Shaping a minibinder for a DUF1214 domain-containing protein

The starting design is a 63-residue minibinder that lays a four-stranded sheet and a loop against its target, a DUF1214 domain-containing protein from Pseudomonadota. All structures and outcomes here are computed rather than measured, with each ranking reflecting how a model judges the predicted interface.

Target sequence, possibly a single domain of the protein: MNAYTSDWSVVVVSDLAVPASLTRTRPDGELLDGSKHKYTLTFAAGELPPANAFWSVTMYDGATQLLVHNPIKRYLINSTMLPSLRKNADGSRTIYIQKDSPGKDMESNWLPAPDGPIYLAMRLYGPDDKALKGKCEVPPLARAD

Starting design: MTEEEAIEALKKGELTLLARDPLISEITNIERSVEIYKDKNGNIIEFFIYEKDGEQQIRMLSN

Folding the sequences together gives this model.
């Protein structure tokens, strides 16, 4: 029985088709699980999600598809939070997707994960032409441990 | 803006709806949606809205 049929899909936000990516797995099919691994999502300098107005990455419990209770009450990281995200030396930004804090210095970039299956959604508002033509790929989640 | 302030603005009709993503969890059978609004200053506010025991619950997704 396959309890997960998620793959990247398009969610319409506003008057434009908006590529939204829903995933419970890495590109190789490995299940995302906060009880087993830490992950990162890295956007290269100048390669933020292709949305003219707004984007967000929201964490859900993979078992319930509801919000994940966490000590900092953070449920997403979005484009309005960019000024508060720390940049890597090369100008990229890394979101730490893990159940435990990555340390105070990186808490601004922490998206708390459940102690179990992960269900992530990326939403784009006002997507650019690249996203609308299906030529945009969401950066893969990298396993960090 | 605090979650309480955002919810008050929503109830007063002071926010402009930009998008709604209606998604029902097939695992928990809980109806849920994300609604994205703009306030009068152009700030983007995302709400997670679900029903629990017949009562609408509203959480602001950004802190």
């Amino acid at each position: 029985m396959n309890a997960y049929t998620s793959d990247w899909s398009v969610v319409v936000v506003s008057d434009l088709a908006v590529p939204a990516s829903l995933t419970r797995t890495r590109p190789d099919g490995e299940l995302l699980d906060g009880s087993k691994h830490k992950y990162t999502l890295t956007f290269a300098a100048g390669e933020l999600p292709p949305a003219n107005a707004f984007w967000s990455v929201t964490m859900y419990d993979g078992a319930t598809q509801l919000l994940v209770h966490n000590p900092i009450k953070r449920y997403l990281i979005n484009s309005t939070m960019l000024p508060s995200l720390r940049k890597n030396a090369d100008g990229s930004r890394t979101i730490y997707i893990q159940k435990d804090s990555p340390g105070k210095d990186m808490e601004s970039n922490w998206l708390p994960a459940p102690d179990g299956p992960i269900y992530l959604a990326m939403r784009l508002y006002g997507p650019d032409d690249k996203a609308l033509k299906g030529k945009c790929e969401v950066p893969p989640l990298a396993r960090a441990d | 803006m605090t979650e309480e302030e955002a919810i008050e603005a929503l109830k007063k009709g002071e926010l402009t709806l930009l998008a709604r993503d209606p998604l029902i969890s097939e695992i928990t059978n809980i109806e849920r949606s994300v609604e994205i609004y703009k306030d009068k200053n152009g700030n983007i506010i995302e709400f997670f809205i679900y029903e629990k025991d017949g009562e609408q619950q509203i959480r602001m997704l950004s802190n």

Target residues are always marked as such, and all others belong to the binder. On the first strand, D21 forms a salt bridge with target R123. S25, I27, T28 and R32 gather around target T64 and Q65. Further across the sheet, F48, R59 and L61 cover a largely hydrophobic patch that includes target Y60, L66, L67, Y75 and L76, while I44 and E46 rest on target F54. Each variant is made from the current lead, the best design so far, and compared with it.

What does E46F do, putting an aromatic ring in place of the glutamate that rests on target F54?

Result: The variant ranks worse and cannot be placed confidently on the target. Pairing two rings may look attractive, but the polar target residues S56 and N78 are also nearby and may suit glutamate better.

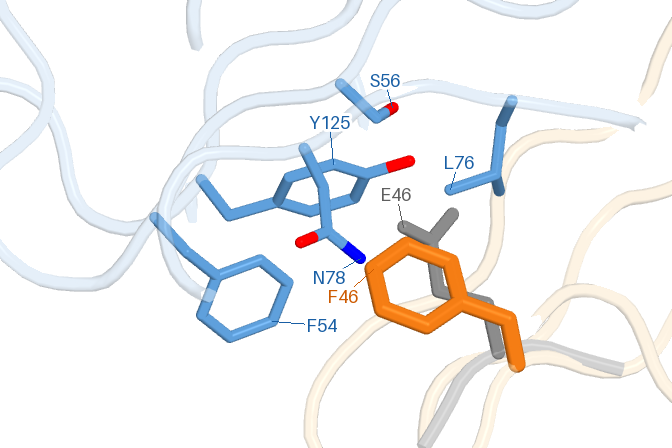
E46F beside target F54, S56, L76 and N78, with the old side chain gray, the new one orange and target residues blue. Here and below, any dashes link polar atoms that lie close in one sampled model; a bond that most other predictions lack is treated as absent in the text.

How does L23Y/L61M fare? L23 has no consistent partner, while L61 lies against target T58, L67, Y75 and L76.

Result: It ranks better and becomes the current lead. Y23 only brushes target Y60, Q65 and R123, and M61 keeps target L67, Y75 and L76. R32 trades a hydrogen bond to target Q65 for one to the backbone of target T64, and S25 and I30 lose some packing. Flexible methionine may fit the patch more comfortably, but either change could be responsible.

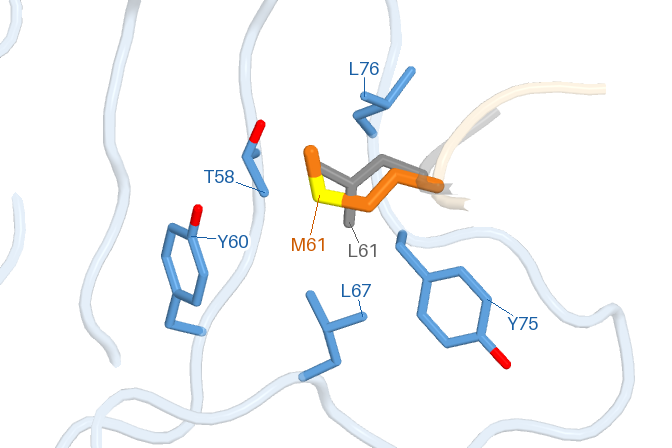
L61M among target T58, L67, Y75 and L76.

What happens with L18F/R32L/V34D? L18 grazes target W8, R32 hydrogen-bonds to the backbone of target T64 and Q65, and V34 leans on target R123.

Result: Predicted binding weakens sharply, and no reliable pose emerges. Leucine cannot make arginine's side-chain hydrogen bonds, and aspartate is a poor strand former even when a positive partner is near. Either could contribute, as could the larger ring at 18.

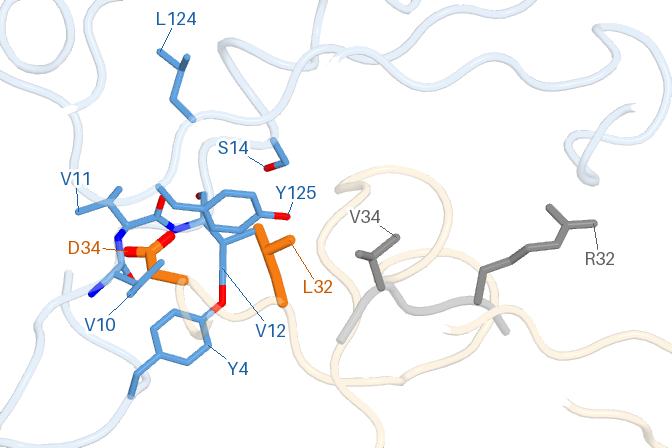
R32L and V34D laid onto the earlier design's pose, with target Y4, V11, L124 and Y125.

Where does L17F/R59K/M61R rank? L17 makes no lasting contact, R59 touches target L67 and hydrogen-bonds to target Y75, and M61 sits on target L67, Y75 and L76.

Result: It ranks far worse, with its position on the target left uncertain. A plausible cause is the charge that R61 brings to a hydrophobic patch, though the other changes may add to the loss.

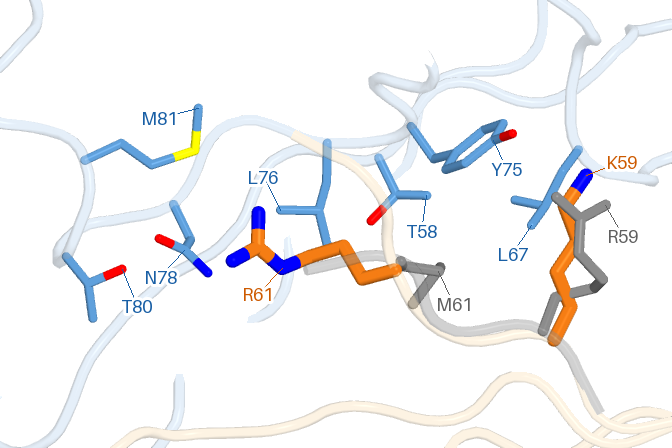
M61R and R59K laid onto the earlier design's pose, with target L67, Y75 and L76.

What follows from R32Y/F48P/R59P? R32 holds the backbone of target T64 and Q65, F48 covers target Y60, L66 and L67, and R59 meets target L67 and Y75.

Result: The changes are predicted to weaken binding greatly, and the binder finds no dependable placement. Proline lacks the backbone NH used in strand pairing, so putting it in neighbouring strands probably distorts the sheet as well as removing interface side chains.

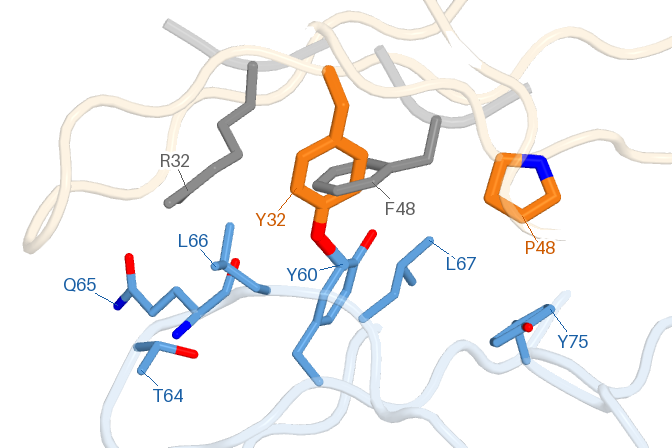
R32Y and F48P near target Y60, T64, Q65, L66 and L67.

How does I27K affect the loop, where isoleucine rests against target Q65?

Result: This variant ranks worse. K27 ends up near target R24, and repulsion between the positive charges may outweigh the hydrogen bond that R32 regains with target Q65.

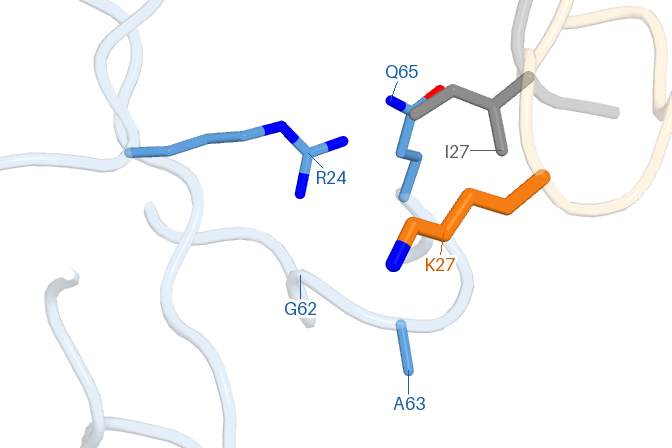
I27K with target R24, G62, A63 and Q65.

What does I36M/F48M/Y50F do? I36 touches target F54 and Y125, F48 spans target Y60, L66 and L67, and Y50 also meets target L66.

Result: It ranks far worse and yields no trustworthy pose. The new residues are all hydrophobic, which suggests that shape matters too. Losing the flat F48 ring is one candidate, but it is not tested alone.

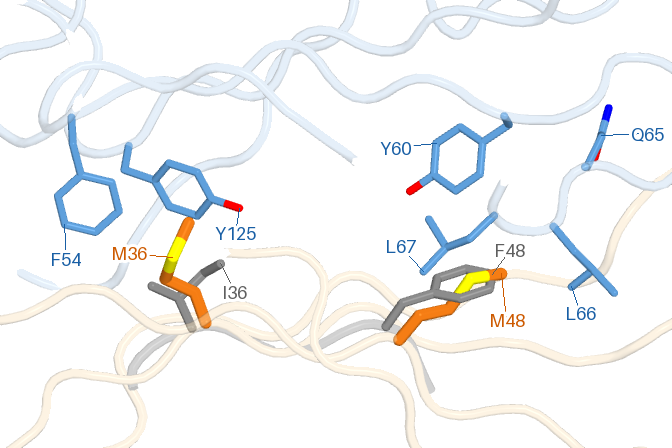
F48M and I36M with target F54, Y60, L66, L67 and Y125.

How does R59Q/M61L compare? R59 contacts target L67 and hydrogen-bonds to target Y75, while M61 touches both of these and target L76.

Result: Binding is predicted to weaken. Q59 keeps target L67, and L61 keeps target L67 and L76, but neither holds target Y75. E46 also slips off target L76. The thinner coverage of this patch may explain the drop.

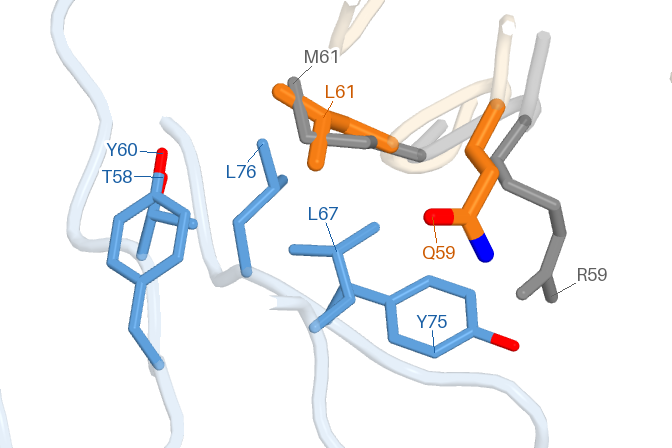
M61L and R59Q beside target L67, Y75 and L76.

What comes of I27K/M61L, which alters both the loop contact with target Q65 and the strand contact with target L67, Y75 and L76?

Result: The pair ranks worse and has no well-defined pose. Since I27K alone still gives one, the comparison hints that methionine at 61 helps seat the binder.

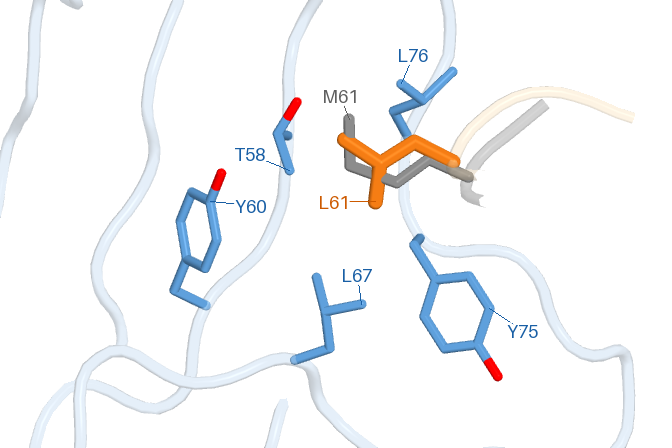
M61L with target T58, Y60, L67, Y75 and L76.

What is the effect of L18I/E26W/R59Q? L18 skims target W8, E26 in the loop has no regular partner, and R59 engages target L67 and Y75.

Result: This combination is predicted to strengthen binding, and all three changes join the current lead. W26 lies against target R24 and Q65, and the backbones of W26 and I27 both hydrogen-bond to target Q65. I18 still only skims target W8, and Q59 keeps target L67 but gives up the bond to target Y75. The broad tryptophan ring, well suited to covering long polar side chains, is the likeliest contributor, although this variant does not isolate it.

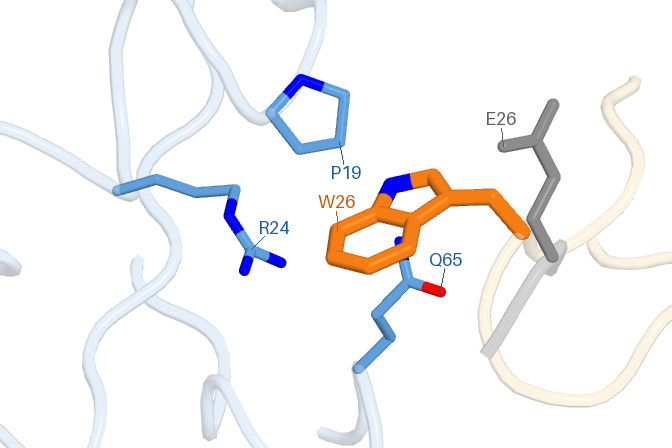
E26W near target P19, R24 and Q65.

How does W26E/I27L/Q59F fare? W26 covers target R24 and Q65, I27 fits against target A63, T64 and Q65, and Q59 touches target L67.

Result: It ranks far worse. E26 and L27 make only glancing contact, and their backbone hydrogen bonds to target Q65 disappear. R32 loses its bond to target T64, although T28 now rests there. F59 simply keeps target L67, so the loosened loop seems the main cost.

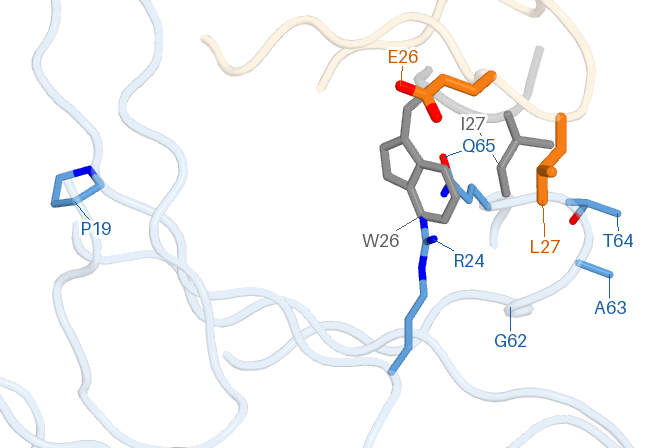
I27L and W26E with target R24, A63, T64 and Q65.

What does I27K do with tryptophan next door? Here I27 contacts target A63, T64 and Q65, and its backbone hydrogen-bonds to the last of these.

Result: Once more, lysine is predicted to weaken binding. The pose moves, K27 just grazes target G62 and Q65, and W26 loses its backbone bond to target Q65. In both settings, a compact nonpolar side chain appears to fit better than a long charged one.

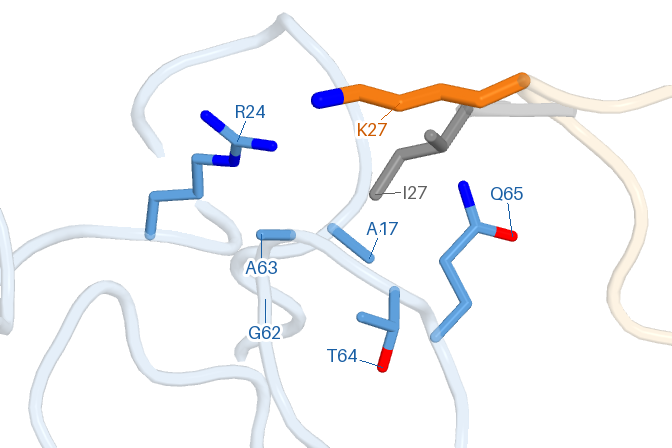
I27K among target R24, G62, A63, T64 and Q65.

Where does S25A/W26E land? S25 hydrogen-bonds to target Q65, and W26 lies across target R24 and Q65.

Result: The variant ranks worse, and the binder shifts. A25 touches target Q65 but has no hydroxyl to bond with it, while E26 hardly reaches it. Hydrogen bonds from I27 to target Q65 and from R32 to target T64 also go, suggesting that the contacts around this loop support one another.

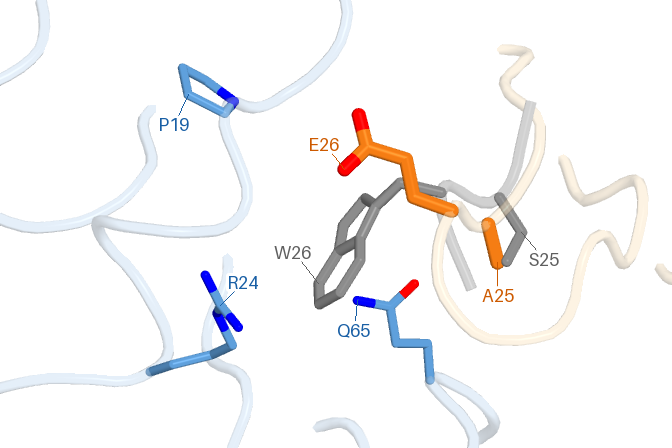
W26E and S25A beside target P19, R24 and Q65.

What happens with D21K/I27Y/N63K? D21 pairs with target R123, I27 sits on target A63, T64 and Q65, and N63 lightly touches target M81.

Result: Predicted binding falls steeply, leaving no convincing pose. Reversing the charge at 21 would turn a salt bridge into a repulsion, and tyrosine may crowd the loop, but the effects cannot be separated.

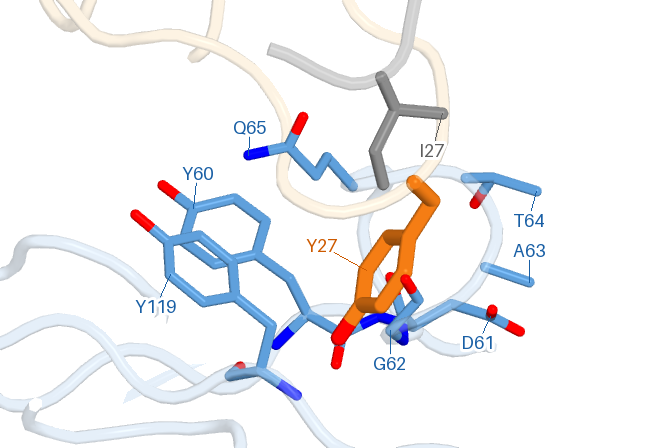
I27Y laid onto the earlier design's pose, with target G62, A63, T64 and Q65.

How does I27L/F48Y compare? I27 meets target A63, T64 and Q65, and F48 lies on target Y60, L66 and L67.

Result: It ranks worse, in a shifted pose. L27 keeps the same neighbours, but both it and W26 lose their backbone bonds to target Q65. Y48 gains a hydrogen bond to the backbone of target Q65 and leaves target L66. The new polar contact apparently does not make up for the altered fit.

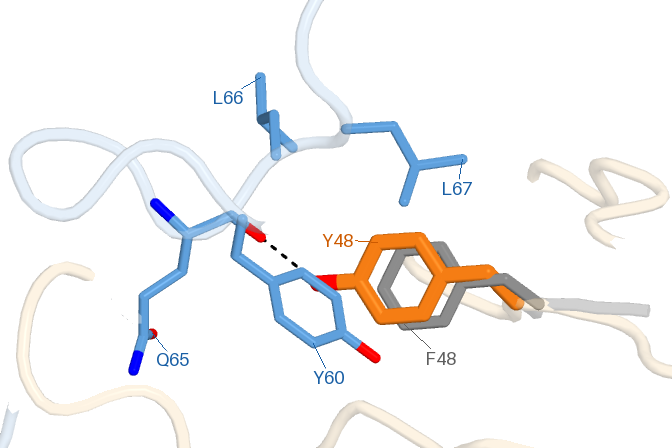
F48Y with target Y60, Q65, L66 and L67.

What does V34N/E46I do? V34 rests on target R123, while E46 touches target F54 and L76 and hydrogen-bonds to target N78.

Result: The pair is predicted to weaken binding substantially. N34 only brushes target Y60 and R123, and I46 retains just target L76. The binder moves, picking up contacts through R32, I44 and F48 while W26 and I27 lose their bonds to target Q65. Together with E46F, this suggests that position 46 needs a polar tip, though V34N may share the blame.

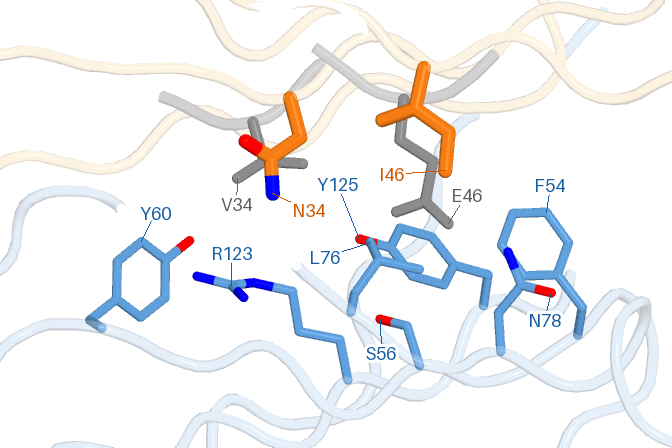
E46I and V34N near target F54, L76, N78 and R123.

How does R20L/Y23V/I36F rank? R20 has no persistent contact, Y23 skims target Y60 and R123, and I36 leans on target Y125.

Result: It ranks far worse and cannot be positioned with confidence. Phenylalanine may be too bulky at 36, but the contacts say little about what the other two changes cost.

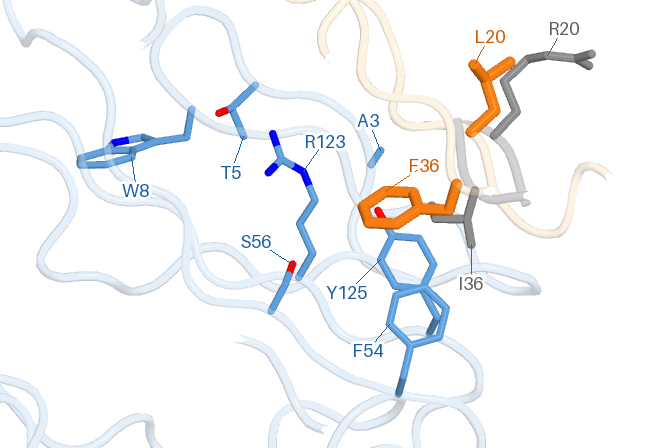
I36F and R20L with target W8, F54, R123 and Y125.

What is the effect of I36V, which takes one carbon from the side chain facing target Y125?

Result: The variant ranks better and becomes the current lead. The pose shifts, and V36 touches both target F54 and Y125. The smaller residue may let the sheet settle against these rings, consistent with the poor rankings of variants carrying methionine or phenylalanine here. The gain comes even though W26 and I27 lose their backbone bonds to target Q65 and R32 no longer lies against it, so those contacts appear dispensable in this pose.

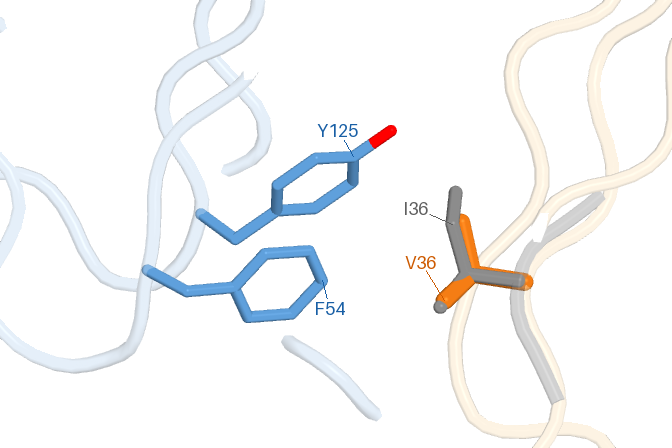
I36V beside target F54 and Y125, with the old binder laid onto the new pose.

The best design overall carries L18I/L23Y/E26W/I36V/R59Q/L61M. It ranks far better than the start, and its interface is predicted with confidence.

Final design: MTEEEAIEALKKGELTLIARDPYISWITNIERSVEVYKDKNGNIIEFFIYEKDGEQQIQMMSN

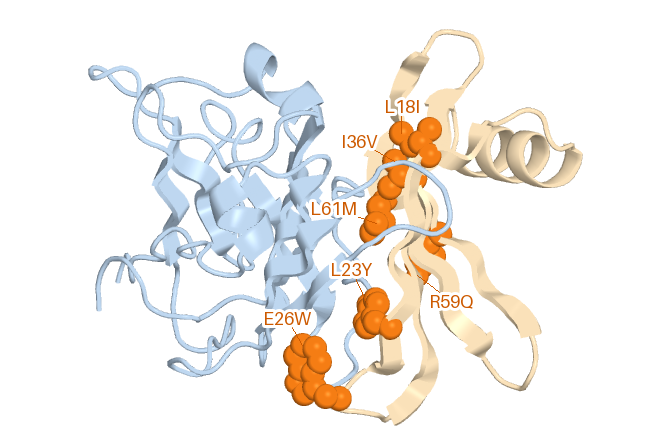
The whole final complex, with the target pale blue, the binder pale orange and side chains that differ from the start as orange spheres.

For this target, the predictions favor an intact sheet with closely fitted hydrophobic side chains. Phenylalanine at 48 and methionine at 61, flanked by Y50 and Q59, cover target Y60, L66, L67, Y75 and L76. A small branched residue at 36, the only gain traced to a single change, joins I18, A19 and I44 around target F54 and Y125. In the loop, the favored pairing is a large aromatic at 26, which ends up against target R26, P27, Q65 and Y119, and isoleucine at 27, against target A63 and Q65.

The predictions also favor keeping polar residues where they have partners: D21 with target R24 and R123, S25 with target Q65, R32 with the backbone of target T64, and E46 with target S56 and N78. They argue directly against lysine at 27 and phenylalanine at 46. With less certainty, because the changes come in groups, they disfavor prolines in the strands, extra bulk at 36, polar replacements for V34, and positive charge at 21 or 61.